# Nanobody variants against a winged helix-turn-helix protein

The target is a winged helix-turn-helix domain-containing protein, and the sequence shown may be one domain of it. The site combines a helix near the N-terminus, the end of a later helix with the loop that follows it, and the C-terminal residues.

Target sequence: MKTLTQKERIIRHLKDKGSITSLEAMREYGIMRLTSRVCELKNEGYLIRSEFVSSKNRYNEPVSFSKYSLIS

Starting nanobody (VHH): EVQLVESGGGVVQPGRSLRLSCAASGFTFSKFAMSWVRQAPGKGLEWIGDILISGFAVYNPSLKSLVTISRDDSTNTLYLQMNSLRAEDTAIYYCAKGSSSGDKKFGLWGKGTLVTVSS

Every structure and binding outcome here comes from prediction, and none from measurement. Numbering is sequential along each chain and follows no antibody scheme. Target residues are labelled as such, and all others belong to the nanobody. Each variant is made from, and compared with, the best design so far, called the parent sequence.

## CDR2 and the N-terminal helix

The variant L52H/F56N is predicted to bind far more weakly than the starting design. In the parent sequence, L52 lies against target E8, I11 and Y46, while F56 covers target L4 and E8. Both replacements are more polar, which probably costs hydrophobic contact, but the variant has no reliable pose to confirm this.

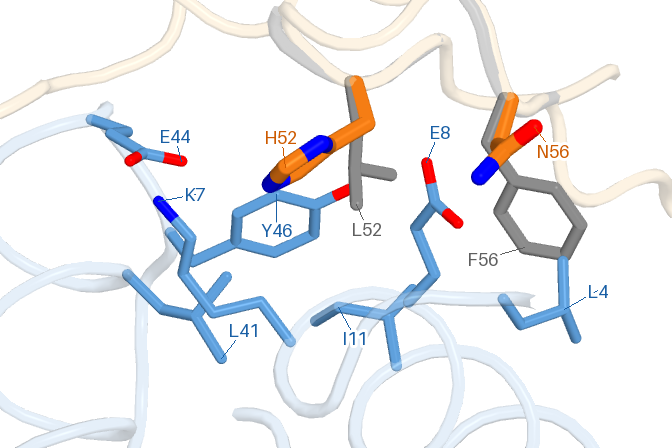
L52H/F56N is laid onto the parent pose near target L4, E8, I11 and Y46, with old side chains gray, new ones orange and target residues blue. These views use one predicted model apiece and draw its polar contacts as dashes; some don't hold up in repeat predictions, and the text doesn't count them.

L52D on its own is far inferior by the score. The complex cannot be placed with confidence. Aspartate would bring a negative charge next to target E8 and remove a nonpolar partner from target I11 and Y46, and either effect could explain the loss.

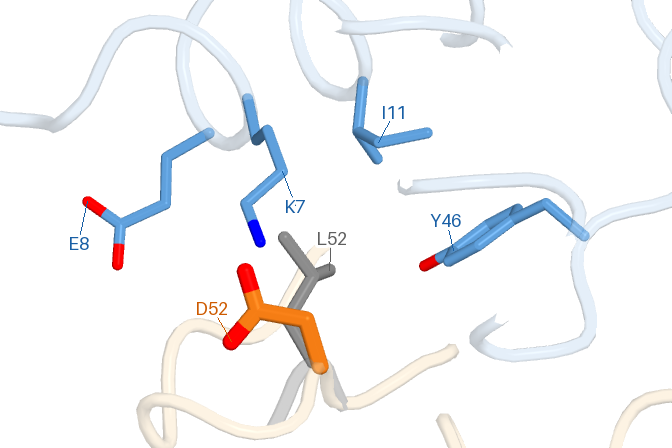
L52D is overlaid on the parent pose among target K7, E8, I11 and Y46.

With L52F/S54T, predicted binding is much weaker. S54 in the parent sequence hydrogen-bonds to target E8, close to where L52 sits, and the new contacts are uncertain. The phenyl ring may be too bulky, or the added methyl of threonine may disturb that bond.

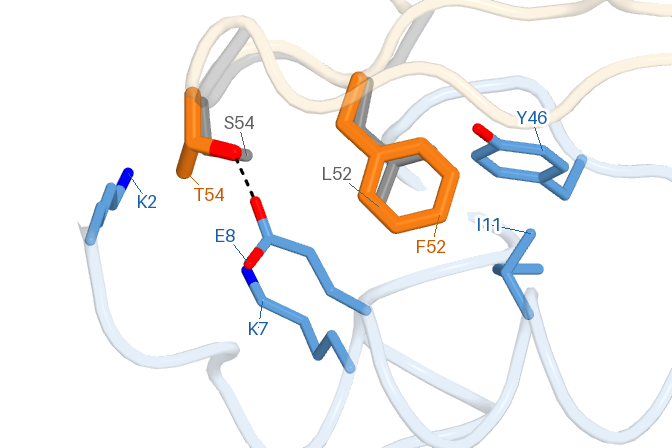
L52F/S54T is shown with target K7, E8, I11 and Y46.

L52F/G98Q also falls far below the parent sequence by the score. G98, in CDR3, only grazes target G45, and glutamine adds a long side chain where there was none. Crowding at either position is plausible, although no dependable pose emerges.

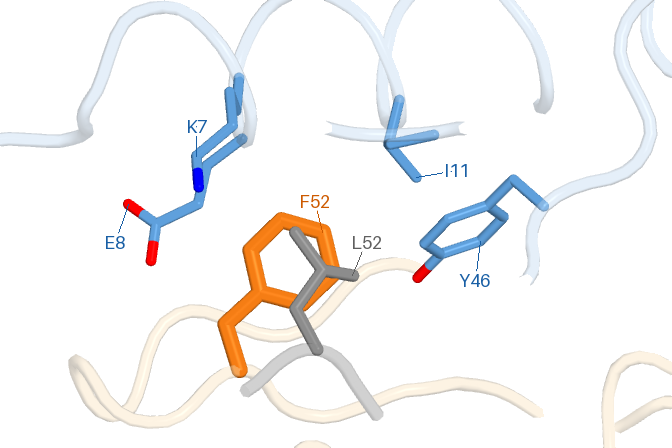
L52F appears beside target K7, E8, I11 and Y46.

The pair I53D/G98N is predicted to bind much more weakly. I53 rests on target E44, so aspartate there would bring two carboxylates together, while asparagine adds bulk near target G45. Both explanations are inferred from the parent structure, since the variant's placement is uncertain.

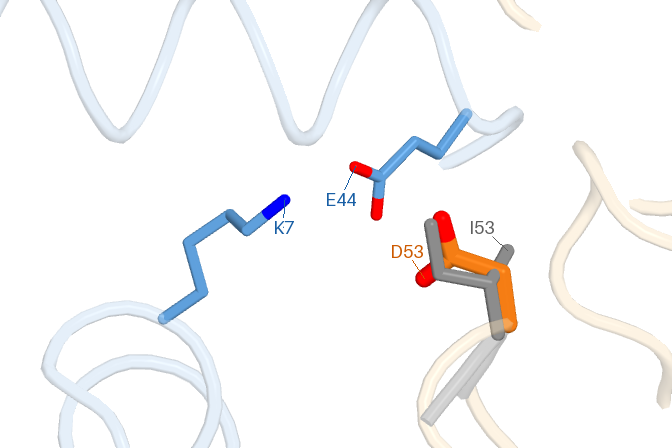
I53D is laid onto the parent pose next to target K7 and E44.

L52F/F56M is inferior by the score, though by less than the preceding variants. Neither the contacts of L52 nor those of F56 with target L4 and E8 have a trustworthy counterpart in the new model. Both positions remain hydrophobic, which suggests that shape matters as well as nonpolar character.

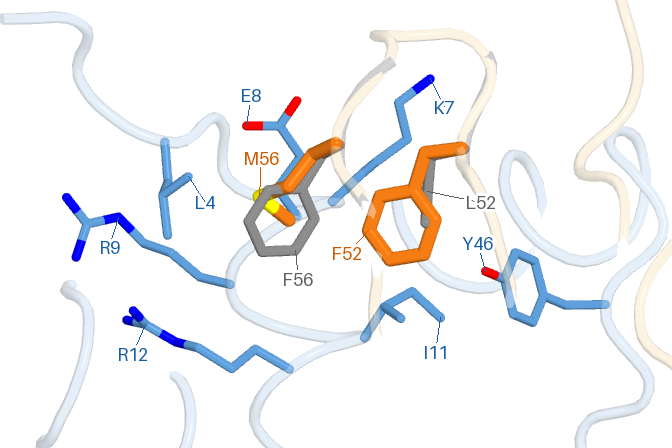
L52F/F56M is overlaid on the parent pose with target L4, E8, I11 and Y46.

For F56A/S101G, the prediction is far weaker binding. Alanine removes the ring that covers target L4 and E8, and glycine may loosen CDR3 where S101 brushes target I71 and S72. The ring makes the more substantial contact, but the pose is unresolved and the two effects cannot be separated.

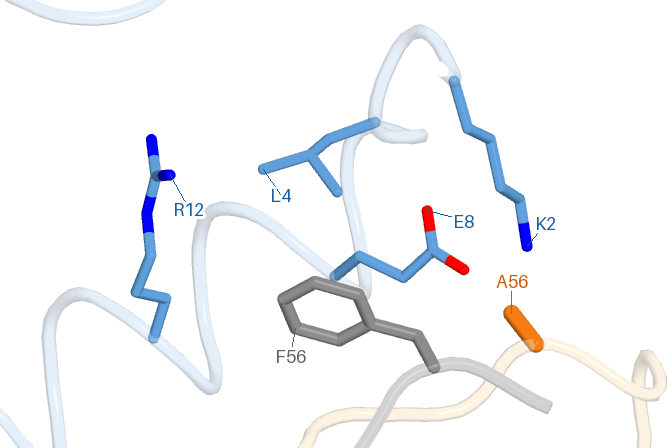
F56A is shown near target L4, E8 and R12.

L52I/F56H is far inferior to the parent sequence by the score. No reliable arrangement of the complex is found. Isoleucine branches closer to the backbone than leucine and may fit less well against target I11 and Y46, while histidine offers target L4 a smaller, more polar ring.

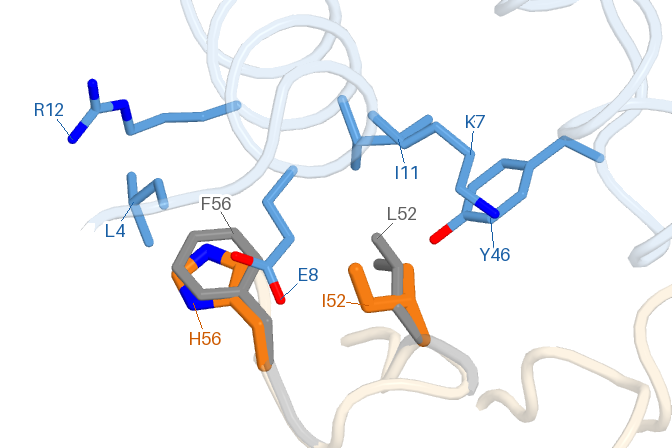
L52I/F56H is laid onto the parent pose beside target L4, E8, I11 and Y46.

Combining K31P/L52I likewise gives much weaker predicted binding. K31 has only marginal contact with target E44, but proline could distort the CDR1 backbone just ahead of F32 and A33, which both engage that glutamate. Isoleucine may again fit poorly, and the uncertain model cannot distinguish these causes.

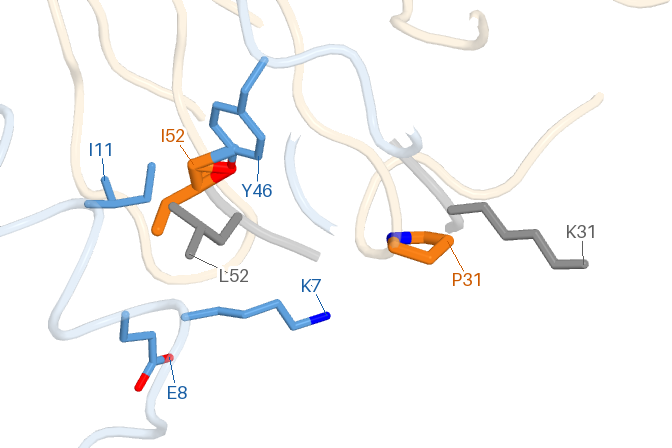
K31P/L52I is shown with target K7, E8, I11 and Y46.

The single mutation F56Y is predicted to bind more tightly than the starting design and is carried forward. Y56 lies on target L4 and E8 just as phenylalanine does. Its hydroxyl may suit the charged surroundings, but no new hydrogen bond appears, so the contacts do not explain the gain.

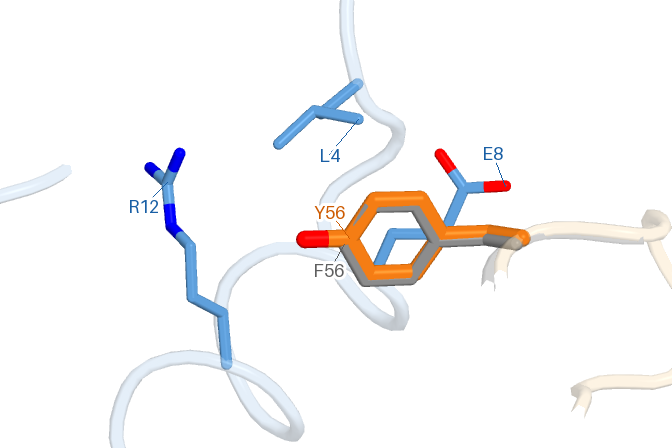
F56Y appears alongside target L4, E8 and R12.

Added to this parent sequence, L52M/S100V is superior by the score, and both mutations are kept. M52 retains the contacts with target E8, I11 and Y46 and also reaches target K7, although D50 loses a hydrogen bond to target Y46. Position 100 has no persistent target contact as serine or valine. Flexible, unbranched methionine may follow this surface better than phenylalanine or isoleucine, but an indirect contribution from V100 remains possible.

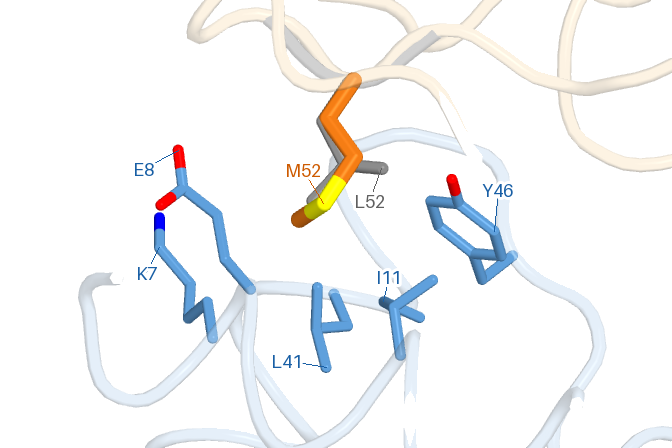
L52M is shown among target K7, E8, I11, L41 and Y46.

## CDR3, the target loop and the C-terminus

S54K/G98N is predicted to bind far more weakly. The nanobody adopts a different pose, in which K54 lies against target E44 and the hydrogen bond from S54 to target E8 is gone. N98 contacts target L47 and hydrogen-bonds to the backbone of target I71, whereas glycine sits by target G45. These new contacts apparently do not compensate for leaving the original arrangement.

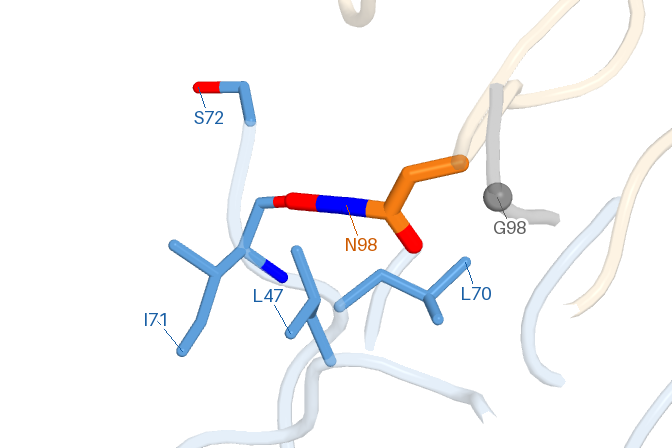
G98N is shown near target L47, L70, I71 and S72, with the parent nanobody laid onto the new pose.

Tighter binding is predicted for D50I/G102L, which becomes the parent sequence. Position 50, in CDR2, trades a salt bridge with target K15 for nonpolar contact with target Y46. L102 forms a backbone-to-backbone hydrogen bond with target S72, where glycine has no lasting contact, and F32 gains contact with target G45. The salt bridge is thus dispensable in this context, perhaps because its benefit is offset by the cost of stripping water from the charges. Either mutation, or both, could account for the gain.

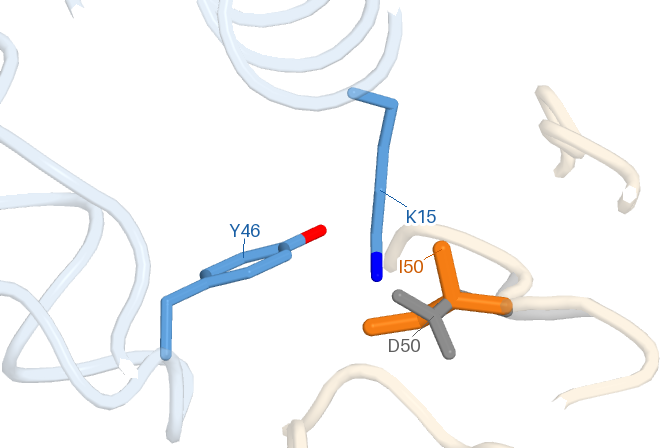
D50I appears with target K15 and Y46.

G98A alone is far inferior by the score. The added methyl presses against target G45, and neighbouring S99 loses its backbone-to-backbone hydrogen bond to the same residue. Glycine probably lets the two main chains approach closely enough to pair, which also fits the poor results of the variants carrying glutamine or asparagine here.

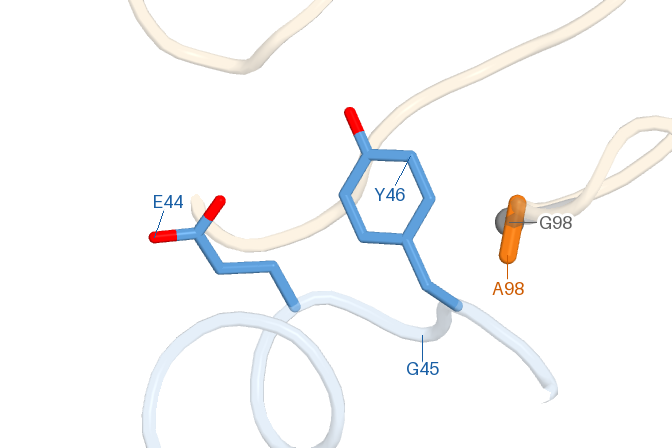
G98A is shown beside target E44, G45 and Y46.

## The CDR2 and CDR3 flanks

Y56R is predicted to bind much more weakly than the parent sequence. Tyrosine covers target L4 and E8, whereas the arginine variant has no well-defined pose. Although arginine could in principle pair with target E8, it lacks the aromatic ring and brings positive charge near target R12.

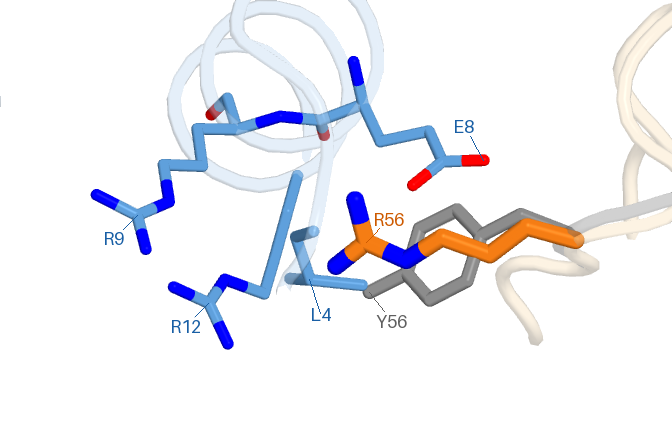
Y56R is overlaid on the parent pose near target L4, E8, R9 and R12.

D103S leaves the score essentially unchanged and is not retained. Aspartate only skims target S72, while serine forms a main-chain hydrogen bond with its backbone. An extra bond to this terminal residue may be worth little because water can satisfy the same groups.

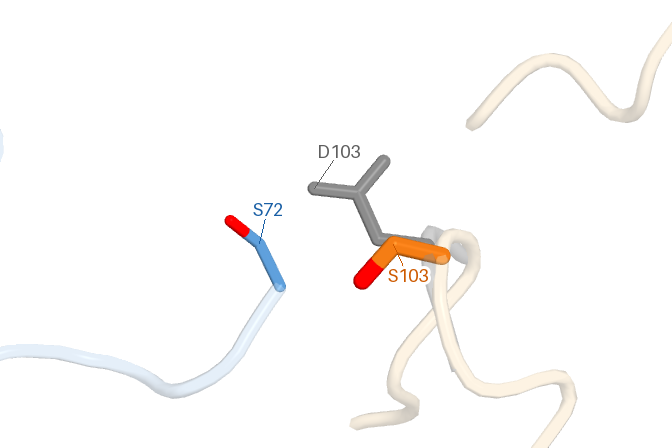
D103S appears next to target S72.

By the score, V58Y/F106I is far inferior. In the parent sequence, V58 contacts target K15 and F106 rests on target L47, and the variant cannot be positioned reliably. Tyrosine may crowd the helix or isoleucine may fall short of target L47, but neither mutation is tested alone.

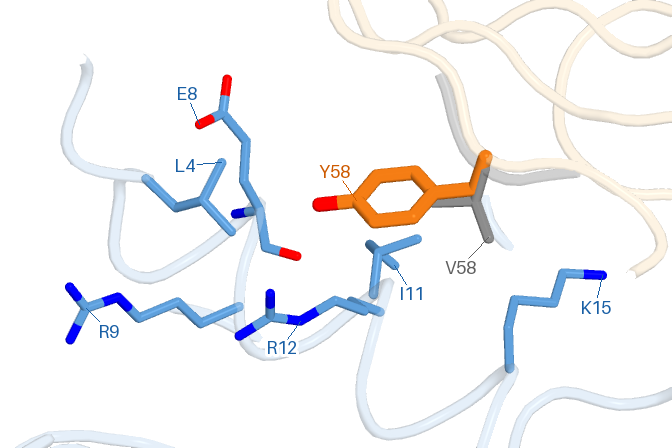
V58Y is laid onto the parent pose with target E8, I11, R12 and K15.

Predicted binding is far weaker for S99V/S101T. S99 pairs with the backbone of target G45, contacts target Y46 and hydrogen-bonds to the backbone of target L47, while S101 only lightly meets target L47, I71 and S72. Valine has no hydroxyl and adds a branch in a close-fitting spot. That is a plausible cause, though the pose is uncertain and T101 may contribute.

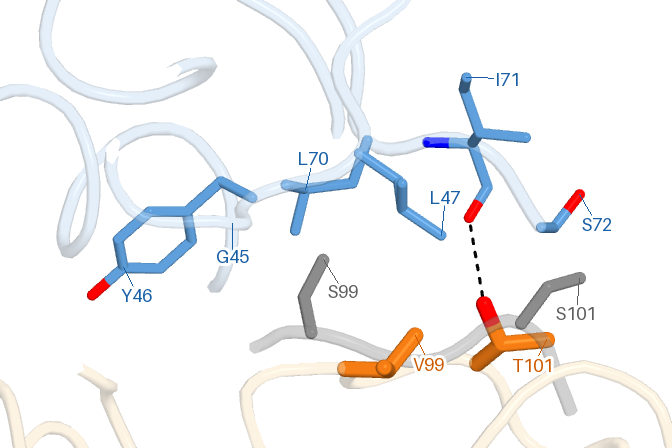
S99V/S101T is shown with target G45, Y46, L47, I71 and S72.

Y56F/L102I is about level with the parent sequence by the score and is not adopted. F56 keeps the contacts with target L4 and E8 and adds target R12, while I102 loses the backbone hydrogen bond to target S72 and only grazes it. The effects may offset each other, or the earlier advantage of tyrosine may be small in this background.

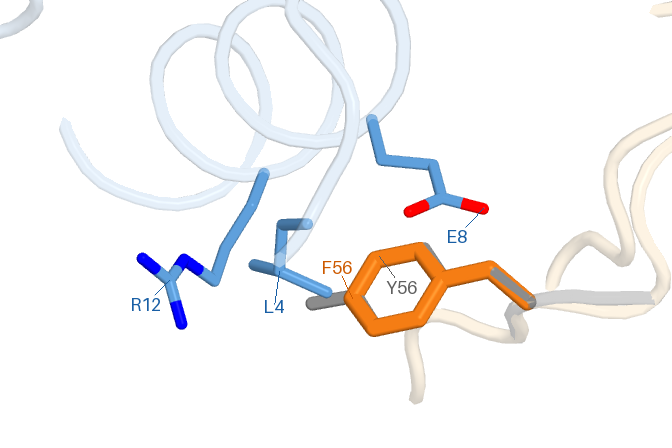
Y56F appears beside target L4, E8 and R12.

## The whole interface

The best design carries D50I/L52M/F56Y/S100V/G102L. It is predicted to bind far more tightly than the starting nanobody, and its interface is modelled with confidence.

Final sequence: EVQLVESGGGVVQPGRSLRLSCAASGFTFSKFAMSWVRQAPGKGLEWIGIIMISGYAVYNPSLKSLVTISRDDSTNTLYLQMNSLRAEDTAIYYCAKGSVSLDKKFGLWGKGTLVTVSS

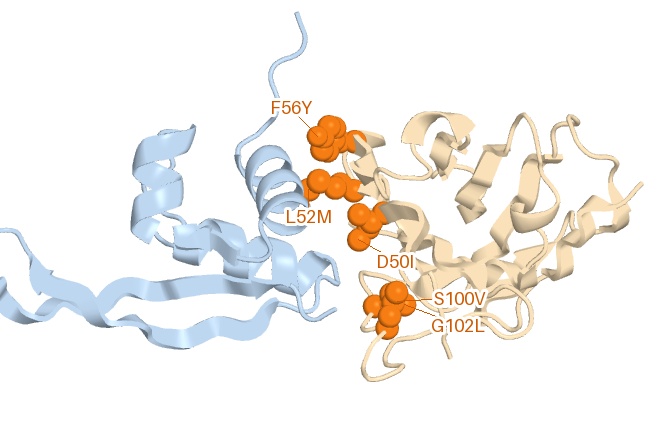
The final complex is shown with the target pale blue, the nanobody pale orange and the side chains that differ from the start as orange spheres.

Against the N-terminal helix and target Y46, the predictions favor a well-fitted, largely nonpolar CDR2, despite the many charged target residues nearby. Position 52 does best with methionine or leucine, and position 56 with tyrosine or phenylalanine over target L4 and E8. In the best design, I50 meets target Y46, S54 hydrogen-bonds to target E8, I53 rests on target E44, and W47 and V58 contact target K15.

Along the target loop and C-terminus, they favor close backbone pairing: A33 with target E44, S99 with target G45 and L102 with target S72. Glycine at 98 and serine at 99 appear to support this approach, with the rings of F32 and F106 lying on target E44 and L47, respectively.

The clearest things to avoid, each tested alone, are aspartate at 52, arginine at 56 and even a methyl group at 98. On the less direct evidence of paired mutations, the predictions also disfavor rings or isoleucine at 52, small or more polar residues at 56, an acid at 53, larger residues at 54 and 58, valine at 99 and loss of the ring at 106.